Student: The target is a bacterial 8-oxo-dGTP diphosphatase: MKKTVQVVGAVIENEHGEILCALRSNAMSLPNLWEFPGGKIEDGEKPEETLCREIHEELGCDIEVAQMVEDTTYDYGNIIVNLRTYLAKIVRGEPDAAEHAALVWIPRVSLKSLIWAPADIPAVEILSAERTETA

The starting design is a nanobody: QVQLVETGGGSVQAGDSLTLSCAASERIFGHYIVGWYRQVPGKEREPVAALLVSADVTNYADSVEGRFTISRDNAKNTMYLRMSSLKPEDTAVYYCAAISSRPTLGSFTYWGQGTQVTVSS

Folding the sequences together gives this model.
């Protein structure tokens, strides 16, 4: 029986509507693939609590978490990942690539031009397809 | 305004090699990401290879890893895609693209016109 890991990712948006994308380092599993930064939910944590903790630890900044973007389950073969992604904004500090190989701000229309970790792809498709239409 | 022009496409046999070039009208090495993309008729355009300029890091789609190599020549303002061990499945129109970001102007993506690569079995 494969284990399923519960993971959250932050879709951090800046004032220009760009999304913070993180490049996984060569030291990580799935190296050199783009992801939404986040981490595994610990026992007793709500998803929002996990996101705030992980973003502070990984990027050195504080976020406010908003609505969910996507809830994805992906089978990597040896493990199943359930990834829930949430919109977020930075409320304090500036993101630092201390653990990732790079951080880049990317507009929604260009997200699909990156090569993503498989579990992140459904959220990427939703975000890149979202357009503001007003009558 | 950045203009991108792809060259080097053509018809080859399976197993052959081919190198595509992307010449830019302006410096592209201050842009976030530059890369190669391909489109098969009836399908969406897909990324093939990309280079994050600031970190000089490359990544590749699974289908081409080990066979294709992205590179650049800053002096010539040109990016390359070296394709080896070509397969009929690699037949597509290949595009180069550059994603640019400016702190006060937002971000833009520039696309080339495309070059056809046809691989016969």
């Amino acid at each position: 029986m494969k284990k399923t890991v519960q993971v959250v990712g932050a879709v951090i948006e800046n004032e220009h509507g760009e999304i913070l994308c993180a490049l996984r380092s060569n030291a990580m599993s799935l190296p050199n693939l783009w992801e939404f930064p986040g981490g595994k939910i610990e026992d007793g944590e709500k998803p929002e609590e996990t996101l705030c903790r992980e973003i502070h630890e990984e990027l050195g900044c504080d976020i406010e978490v908003a609505q969910m973007v996507e809830d994805t389950t992906y089978d990597y073969g040896n493990i199943i990942v359930n990834l829930r992604t949430y919109l977020a904004k930075i409320v304090r500090g500036e993101p630092d690539a201390a653990e990732h190989a790079a951080l880049v701000w990317i507009p929604r229309v260009s997200l699909k031009s990156l090569i993503w970790a498989p579990a992140d792809i459904p959220a990427v498709e939703i975000l890149s397809a979202e357009r503001t239409e007003t009558a | 305004q950045v203009q991108l022009v792809e060259t080097g496409g053509g018809s080859v046999q399976a197993g052959d090699s081919l190198t595509l070039s992307c010449a830019a009208s302006e410096r592209i090495f201050g842009h976030y990401i530059v890369g190669w993309y391909r489109q098969v008729p009836g399908k969406e355009r897909e990324p093939v290879a990309a280079l994050l300029v600031s970190a000089d890091v490359t990544n590749y789609a699974d289908s081409v890893e080990g066979r294709f190599t992205i590179s650049r020549d800053n002096a010539k303002n040109t990016m390359y895609l070296r394709m080896s061990s070509l397969k009929p499945e690699d037949t597509a129109v290949y595009y180069c693209a550059a994603i640019s970001s400016r702190p006060t102007l937002g971000s833009f993506t520039y696309w080339g016109q495309g070059t056809q690569v046809t691989v016969s079995s």

How does it sit on the target?

Tutor: All structures and binding changes here are computed predictions, not measurements. Residues are numbered sequentially along each chain, without an antibody scheme.

The binder uses its three CDR loops and its framework. In CDR1, Tyr32 and Ile33 rest on target Val104 and Leu114, respectively. In CDR2, Leu52 meets target Trp34, Val57 lies against target Leu23 and Asn32, and Asn59 hydrogen-bonds to that asparagine's backbone. CDR3 forms hydrogen bonds with target His16, Glu18 and Ser110. From the framework, Tyr37 bonds to the backbone of target Ser113, Pro47 covers target Ile115, and Glu44 makes a salt bridge with target Lys112. This design is our first template.

Student: Should Y32I with I33V and N59H be considered a gain-of-binding variant?

Tutor: No, it loses much of its predicted binding. Both CDR1 side chains shrink, and histidine may not reproduce Asn59's bond to the target backbone. The variant cannot be placed reliably, so the cause is uncertain.

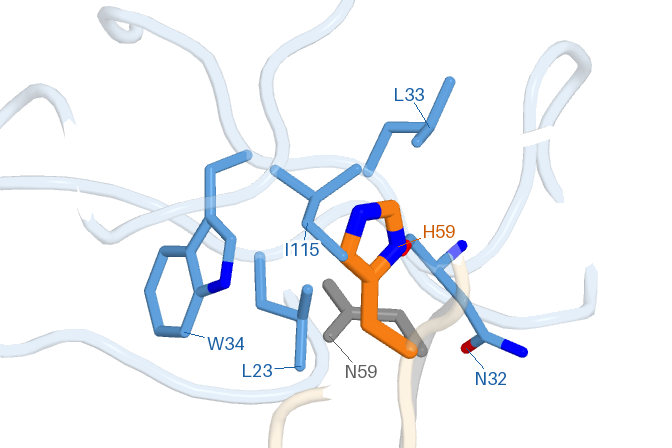
N59H is overlaid on the template's pose near target Asn32 and Ile115, with the old side chain gray, the new one orange and target residues blue. Dashes in these pictures mark polar contacts in a single prediction; the text follows the consensus of the predictions, so the two can differ.

Student: How do L52F, N59V and S107H rate together: do they help, hurt or stay neutral?

Tutor: They hurt badly in the prediction, leaving no dependable pose. Valine cannot make Asn59's side-chain hydrogen bond, Phe52 adds bulk beside target Trp34, and CDR3 loses the serine that bonds to target Glu18. Any of these could matter.

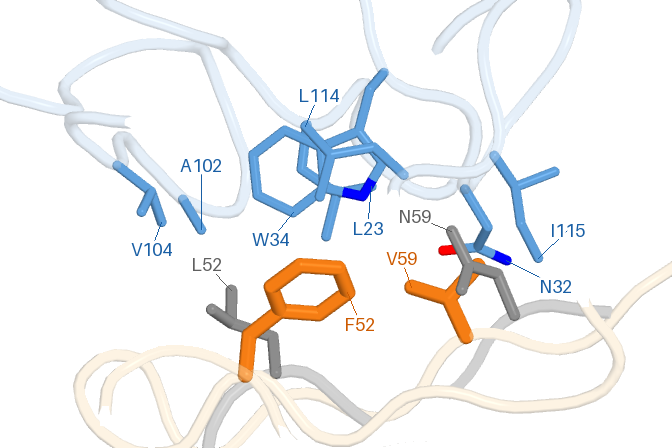
N59V and L52F are shown with target Asn32, Trp34 and Ile115.

Student: Can Y32F alone be regarded as beneficial for engaging the target?

Tutor: No, it is predicted to be detrimental on this template. Phenylalanine keeps the ring and drops only the hydroxyl. Tyr32's packing against target Val104 doesn't explain the loss, and the new arrangement is uncertain.

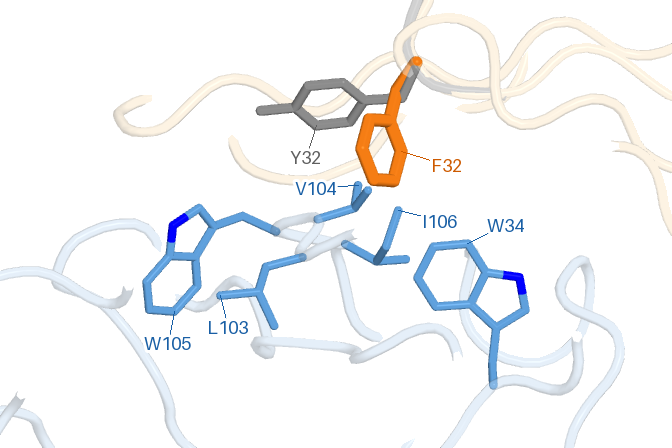
Y32F is overlaid on the template's pose near target Trp34 and Val104.

Student: Would you expect Y32L, I33Y and A55V to help the binder engage?

Tutor: No, they should hinder it severely. Tyr33 needs more room than the isoleucine against target Leu114, position 32 loses its ring, and CDR2's Ala55 grows where it grazes target Ala101. Crowding is plausible, but there is no trustworthy pose to confirm it.

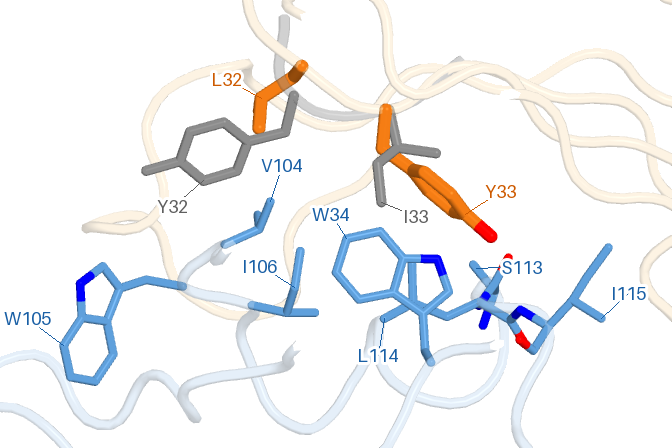
I33Y and Y32L are overlaid on the template's pose near target Val104 and Leu114.

Student: Is the effect of Y32K, L52E and T109N on affinity positive, negative or null?

Tutor: Strongly negative, as computed, and the binder's placement is unresolved. Charges replace side chains resting on target Val104 and Trp34, and burying them against such nonpolar surfaces is probably costly. T109N may also disturb CDR3's hydrogen bond to target Ser110.

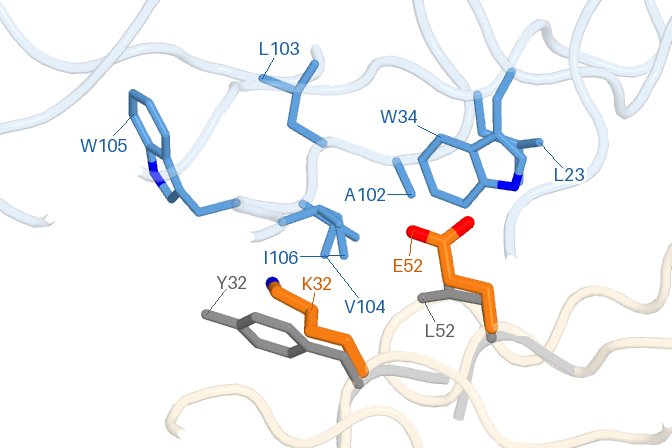
L52E and Y32K are overlaid on the template's pose near target Trp34 and Val104.

Student: Does the variant with A50L, N59T and S107R hold the target more tightly?

Tutor: Seemingly not; its predicted grip loosens sharply. CDR2's Ala50, which brushes target Ile115, becomes bulkier, and the side chains bonding to target Asn32 and Glu18 are replaced. Arginine could in principle pair with that glutamate, but no convincing pose emerges.

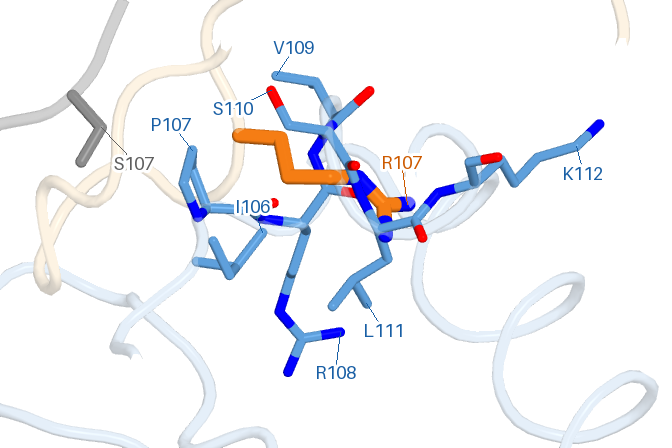
S107R is overlaid on the template's pose near target Pro107 and Ser110.

Student: Should I99Y count as a gain-of-binding variant?

Tutor: No, it is predicted to lose binding. Ile99 in CDR3 lightly touches target Ile106, Ser110 and Ser113. That space may be too small for a tyrosine ring, although the variant's geometry is unclear.

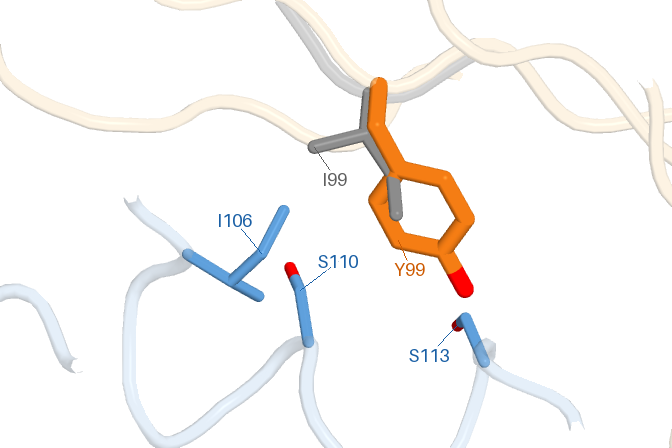
I99Y is overlaid on the template's pose near target Ile106, Ser110 and Ser113.

Student: How would you rate Y32F, I33V and V57T?

Tutor: They hurt predicted binding greatly, with no settled pose. Y32F is already unfavorable alone here. Trimming Ile33 beside target Leu114, or bringing threonine's hydroxyl next to target Leu23, may deepen the loss.

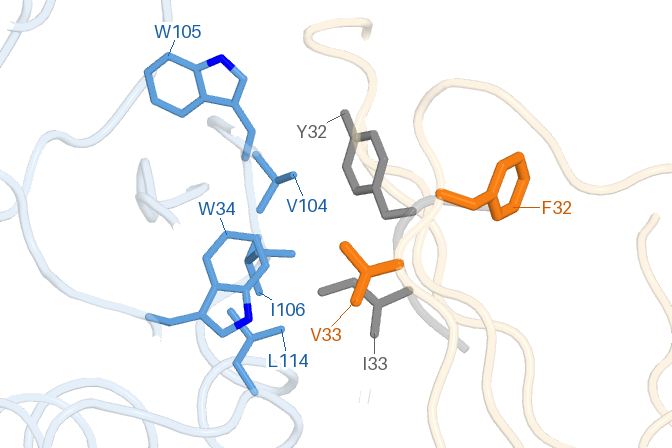
I33V and Y32F are shown with target Val104 and Leu114.

Student: Can L105G be regarded as beneficial?

Tutor: No, it is computed to be about neutral here. Leu105 in CDR3 has no lasting target contact, and glycine only skims target Asn14, His16 and Glu18. The binder's Gly106 gains a backbone hydrogen bond to target Glu18, while its Ser107 stops packing against target Pro107. These may cancel out, and the starting design remains the template.

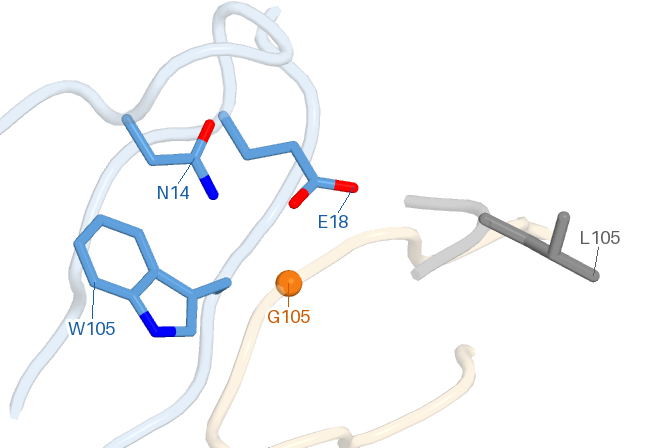
L105G is shown near target Asn14, Glu18 and Trp105, with the template overlaid on the variant's pose.

Student: Would you expect V57I, T104G and G106L to help?

Tutor: Yes, they are expected to help greatly, and this variant becomes the template. Ile57 keeps a nonpolar contact with target Leu23, though no longer with target Asn32. In CDR3, Thr104 has no regular partner, whereas Gly104 bonds through its backbone to target Glu18. Leu106 gives up Gly106's faint touch on that glutamate.

Binder Ile99 and Pro103 also settle against target Ser113 and Trp105, respectively. Moving the flexible glycine may let the loop bend more suitably, but no single substitution can take the credit.

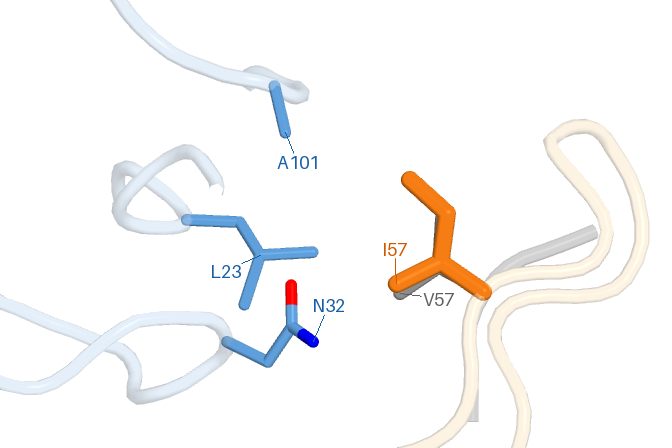
V57I is shown with target Leu23, Asn32 and Ala101.

Student: Is the effect of I33D, S101W and S107L positive, negative or null?

Tutor: Very negative for predicted affinity. Aspartate brings a charge to the contact with target Leu114. In CDR3, bulky residues replace small serines lying against target Val104 and Pro107. Buried charge and crowding are both possible, but there is no reliable structure to tell them apart.

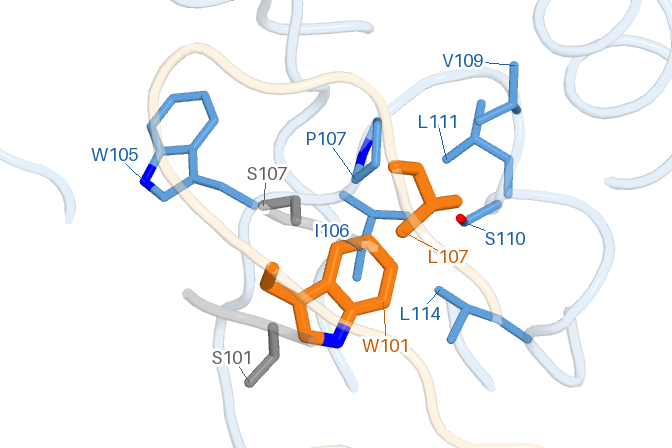
S107L and S101W are overlaid on the template's pose near target Trp105 and Pro107.

Student: Does L105G give this template a tighter hold?

Tutor: Seemingly not; the modelled grip loosens. Gly105 merely grazes target Glu18, while binder Gly104 loses its bond to that residue and binder Pro103 comes off target Trp105. Leu105 has no steady contact itself, so it may be supporting this particular loop shape.

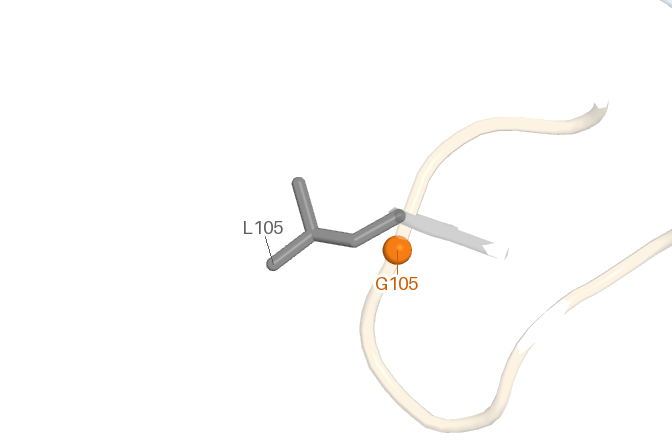
L105G is shown with no target residue close enough to draw.

Student: Should L52V be considered a gain-of-binding variant?

Tutor: Yes, it gains predicted binding and becomes the template. Leucine rests on target Trp34, whereas the shorter, branched valine meets both Trp34 and Leu23. Binder Ile33 shifts from target Leu114 to Trp34 and Val104, and binder Ala55 closes onto target Ala101. Some packing is lost, by Asn59 on target Asn32 and by Ile99 on target Ser113. The smaller side chain seems to let the loops reseat.

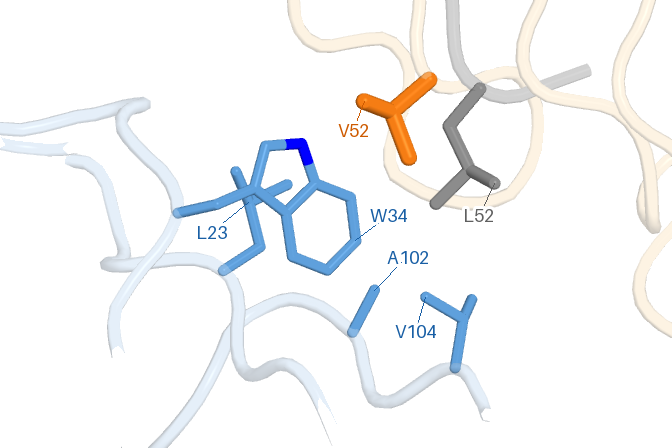
L52V is shown with target Leu23 and Trp34.

Student: Do S54A, A55F and S101L help, hurt or make no difference?

Tutor: They hurt heavily in the prediction, and the pose becomes uncertain. CDR2's Ser54 only brushes target Ala102, but Ala55 already sits against target Ala101, where a ring may not fit. Leucine also lacks the hydroxyl that lets Ser101 bond to the backbone of target Trp105.

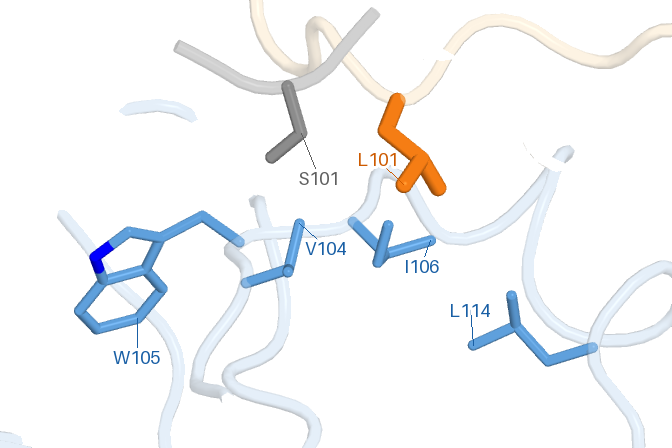
S101L is shown with target Val104 and Trp105.

Student: Can Y32F, I33L and L105G together be regarded as beneficial?

Tutor: Yes, they are predicted to be beneficial, and all are carried forward. Tyr32 has no stable contact in the template, but Phe32 nestles against target Trp34, Ala102 and Val104. It appears to take over from Ile33, since Leu33 only skims target Trp34 and Leu114.

Gly105 lightly touches target Asn14 and Trp105, as well as the Glu18 that leucine brushes. Binder Leu106 gains a backbone bond to that glutamate, while binder Ser101 loses its hold on target Val104 and Trp105. Neither Y32F nor L105G helps alone on earlier templates, so their effects may depend on neighbors such as Leu33 or Val52.

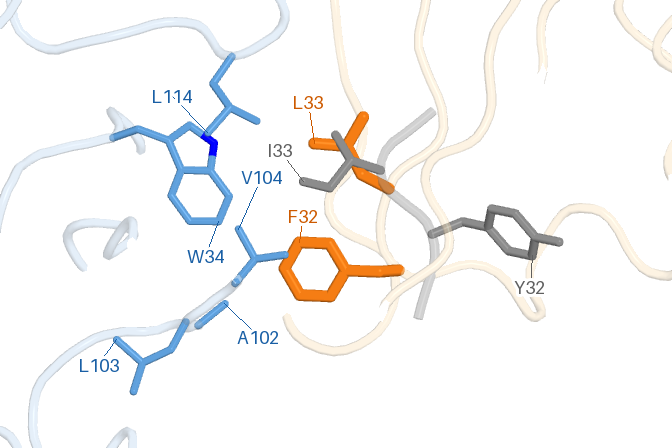
Y32F and I33L are shown with target Trp34, Ala102, Val104 and Leu114.

Student: Does the variant with A50E, N59R and G105S hold on more tightly?

Tutor: Seemingly not; its computed grip is far looser, with no credible placement. Glu50 introduces a charge near target Ile115, and the long Arg59 probably cannot copy asparagine's bond to the backbone of target Asn32. Ser105 may also restrict CDR3.

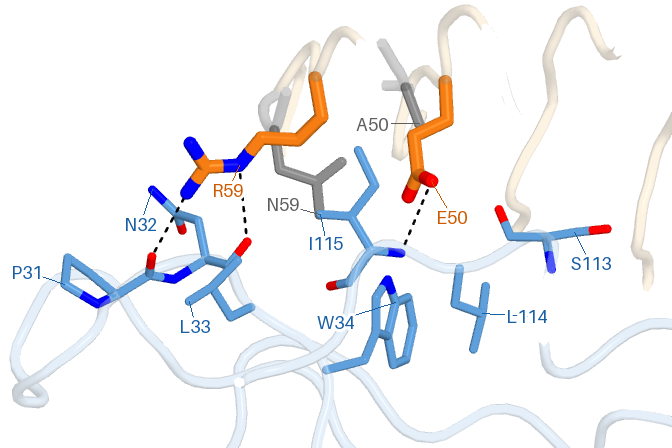
N59R and A50E are shown with target Asn32 and Ile115.

Student: Which design is best overall?

Tutor: The one carrying Y32F, I33L, L52V, V57I, T104G, L105G and G106L. Its interface is confidently modelled, and its predicted binding is far better than the starting design's.

Its sequence is: QVQLVETGGGSVQAGDSLTLSCAASERIFGHFLVGWYRQVPGKEREPVAALVVSADITNYADSVEGRFTISRDNAKNTMYLRMSSLKPEDTAVYYCAAISSRPGGLSFTYWGQGTQVTVSS

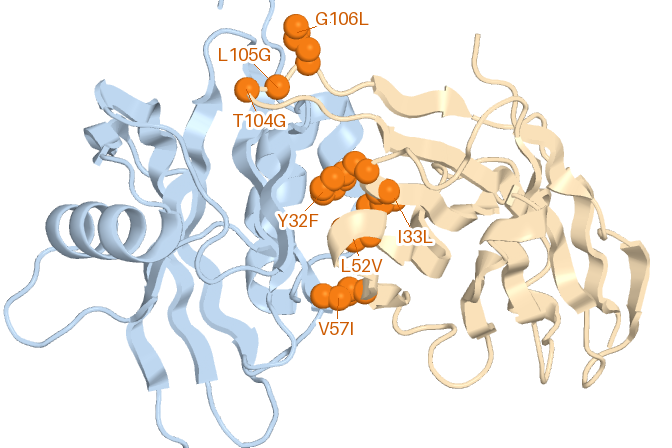
The final complex shows the target in pale blue and the binder in pale orange, with side chains that differ from the start as orange spheres.

Student: What does this target want from a binder?

Tutor: The predictions favor well-fitted nonpolar side chains over target Leu23, Trp34, Ala101, Ala102 and Val104. The binder supplies a ring at Phe32, accompanied by Leu33, along with compact Val52, small Ala55 and aliphatic Ile57. Only L52V shows its benefit in isolation.

Around that patch, they favor polar anchors. Binder Asn59 bonds to the backbone of target Asn32, and a CDR3 with glycines at 104 and 105 offers its own backbone to target Asn14 and Glu18. Binder Ser107 also bonds to the backbone of target Trp105. Framework Tyr37, Glu44 and Pro47 hold target Ser113, Lys112 and Ile115, though no variant tests them.

They disfavor tyrosine at binder position 99. They also disfavor combinations that replace Asn59, put charges at 32, 33, 50 or 52, or add bulk at 55, 101 or 107, although the blame within those combinations remains uncertain.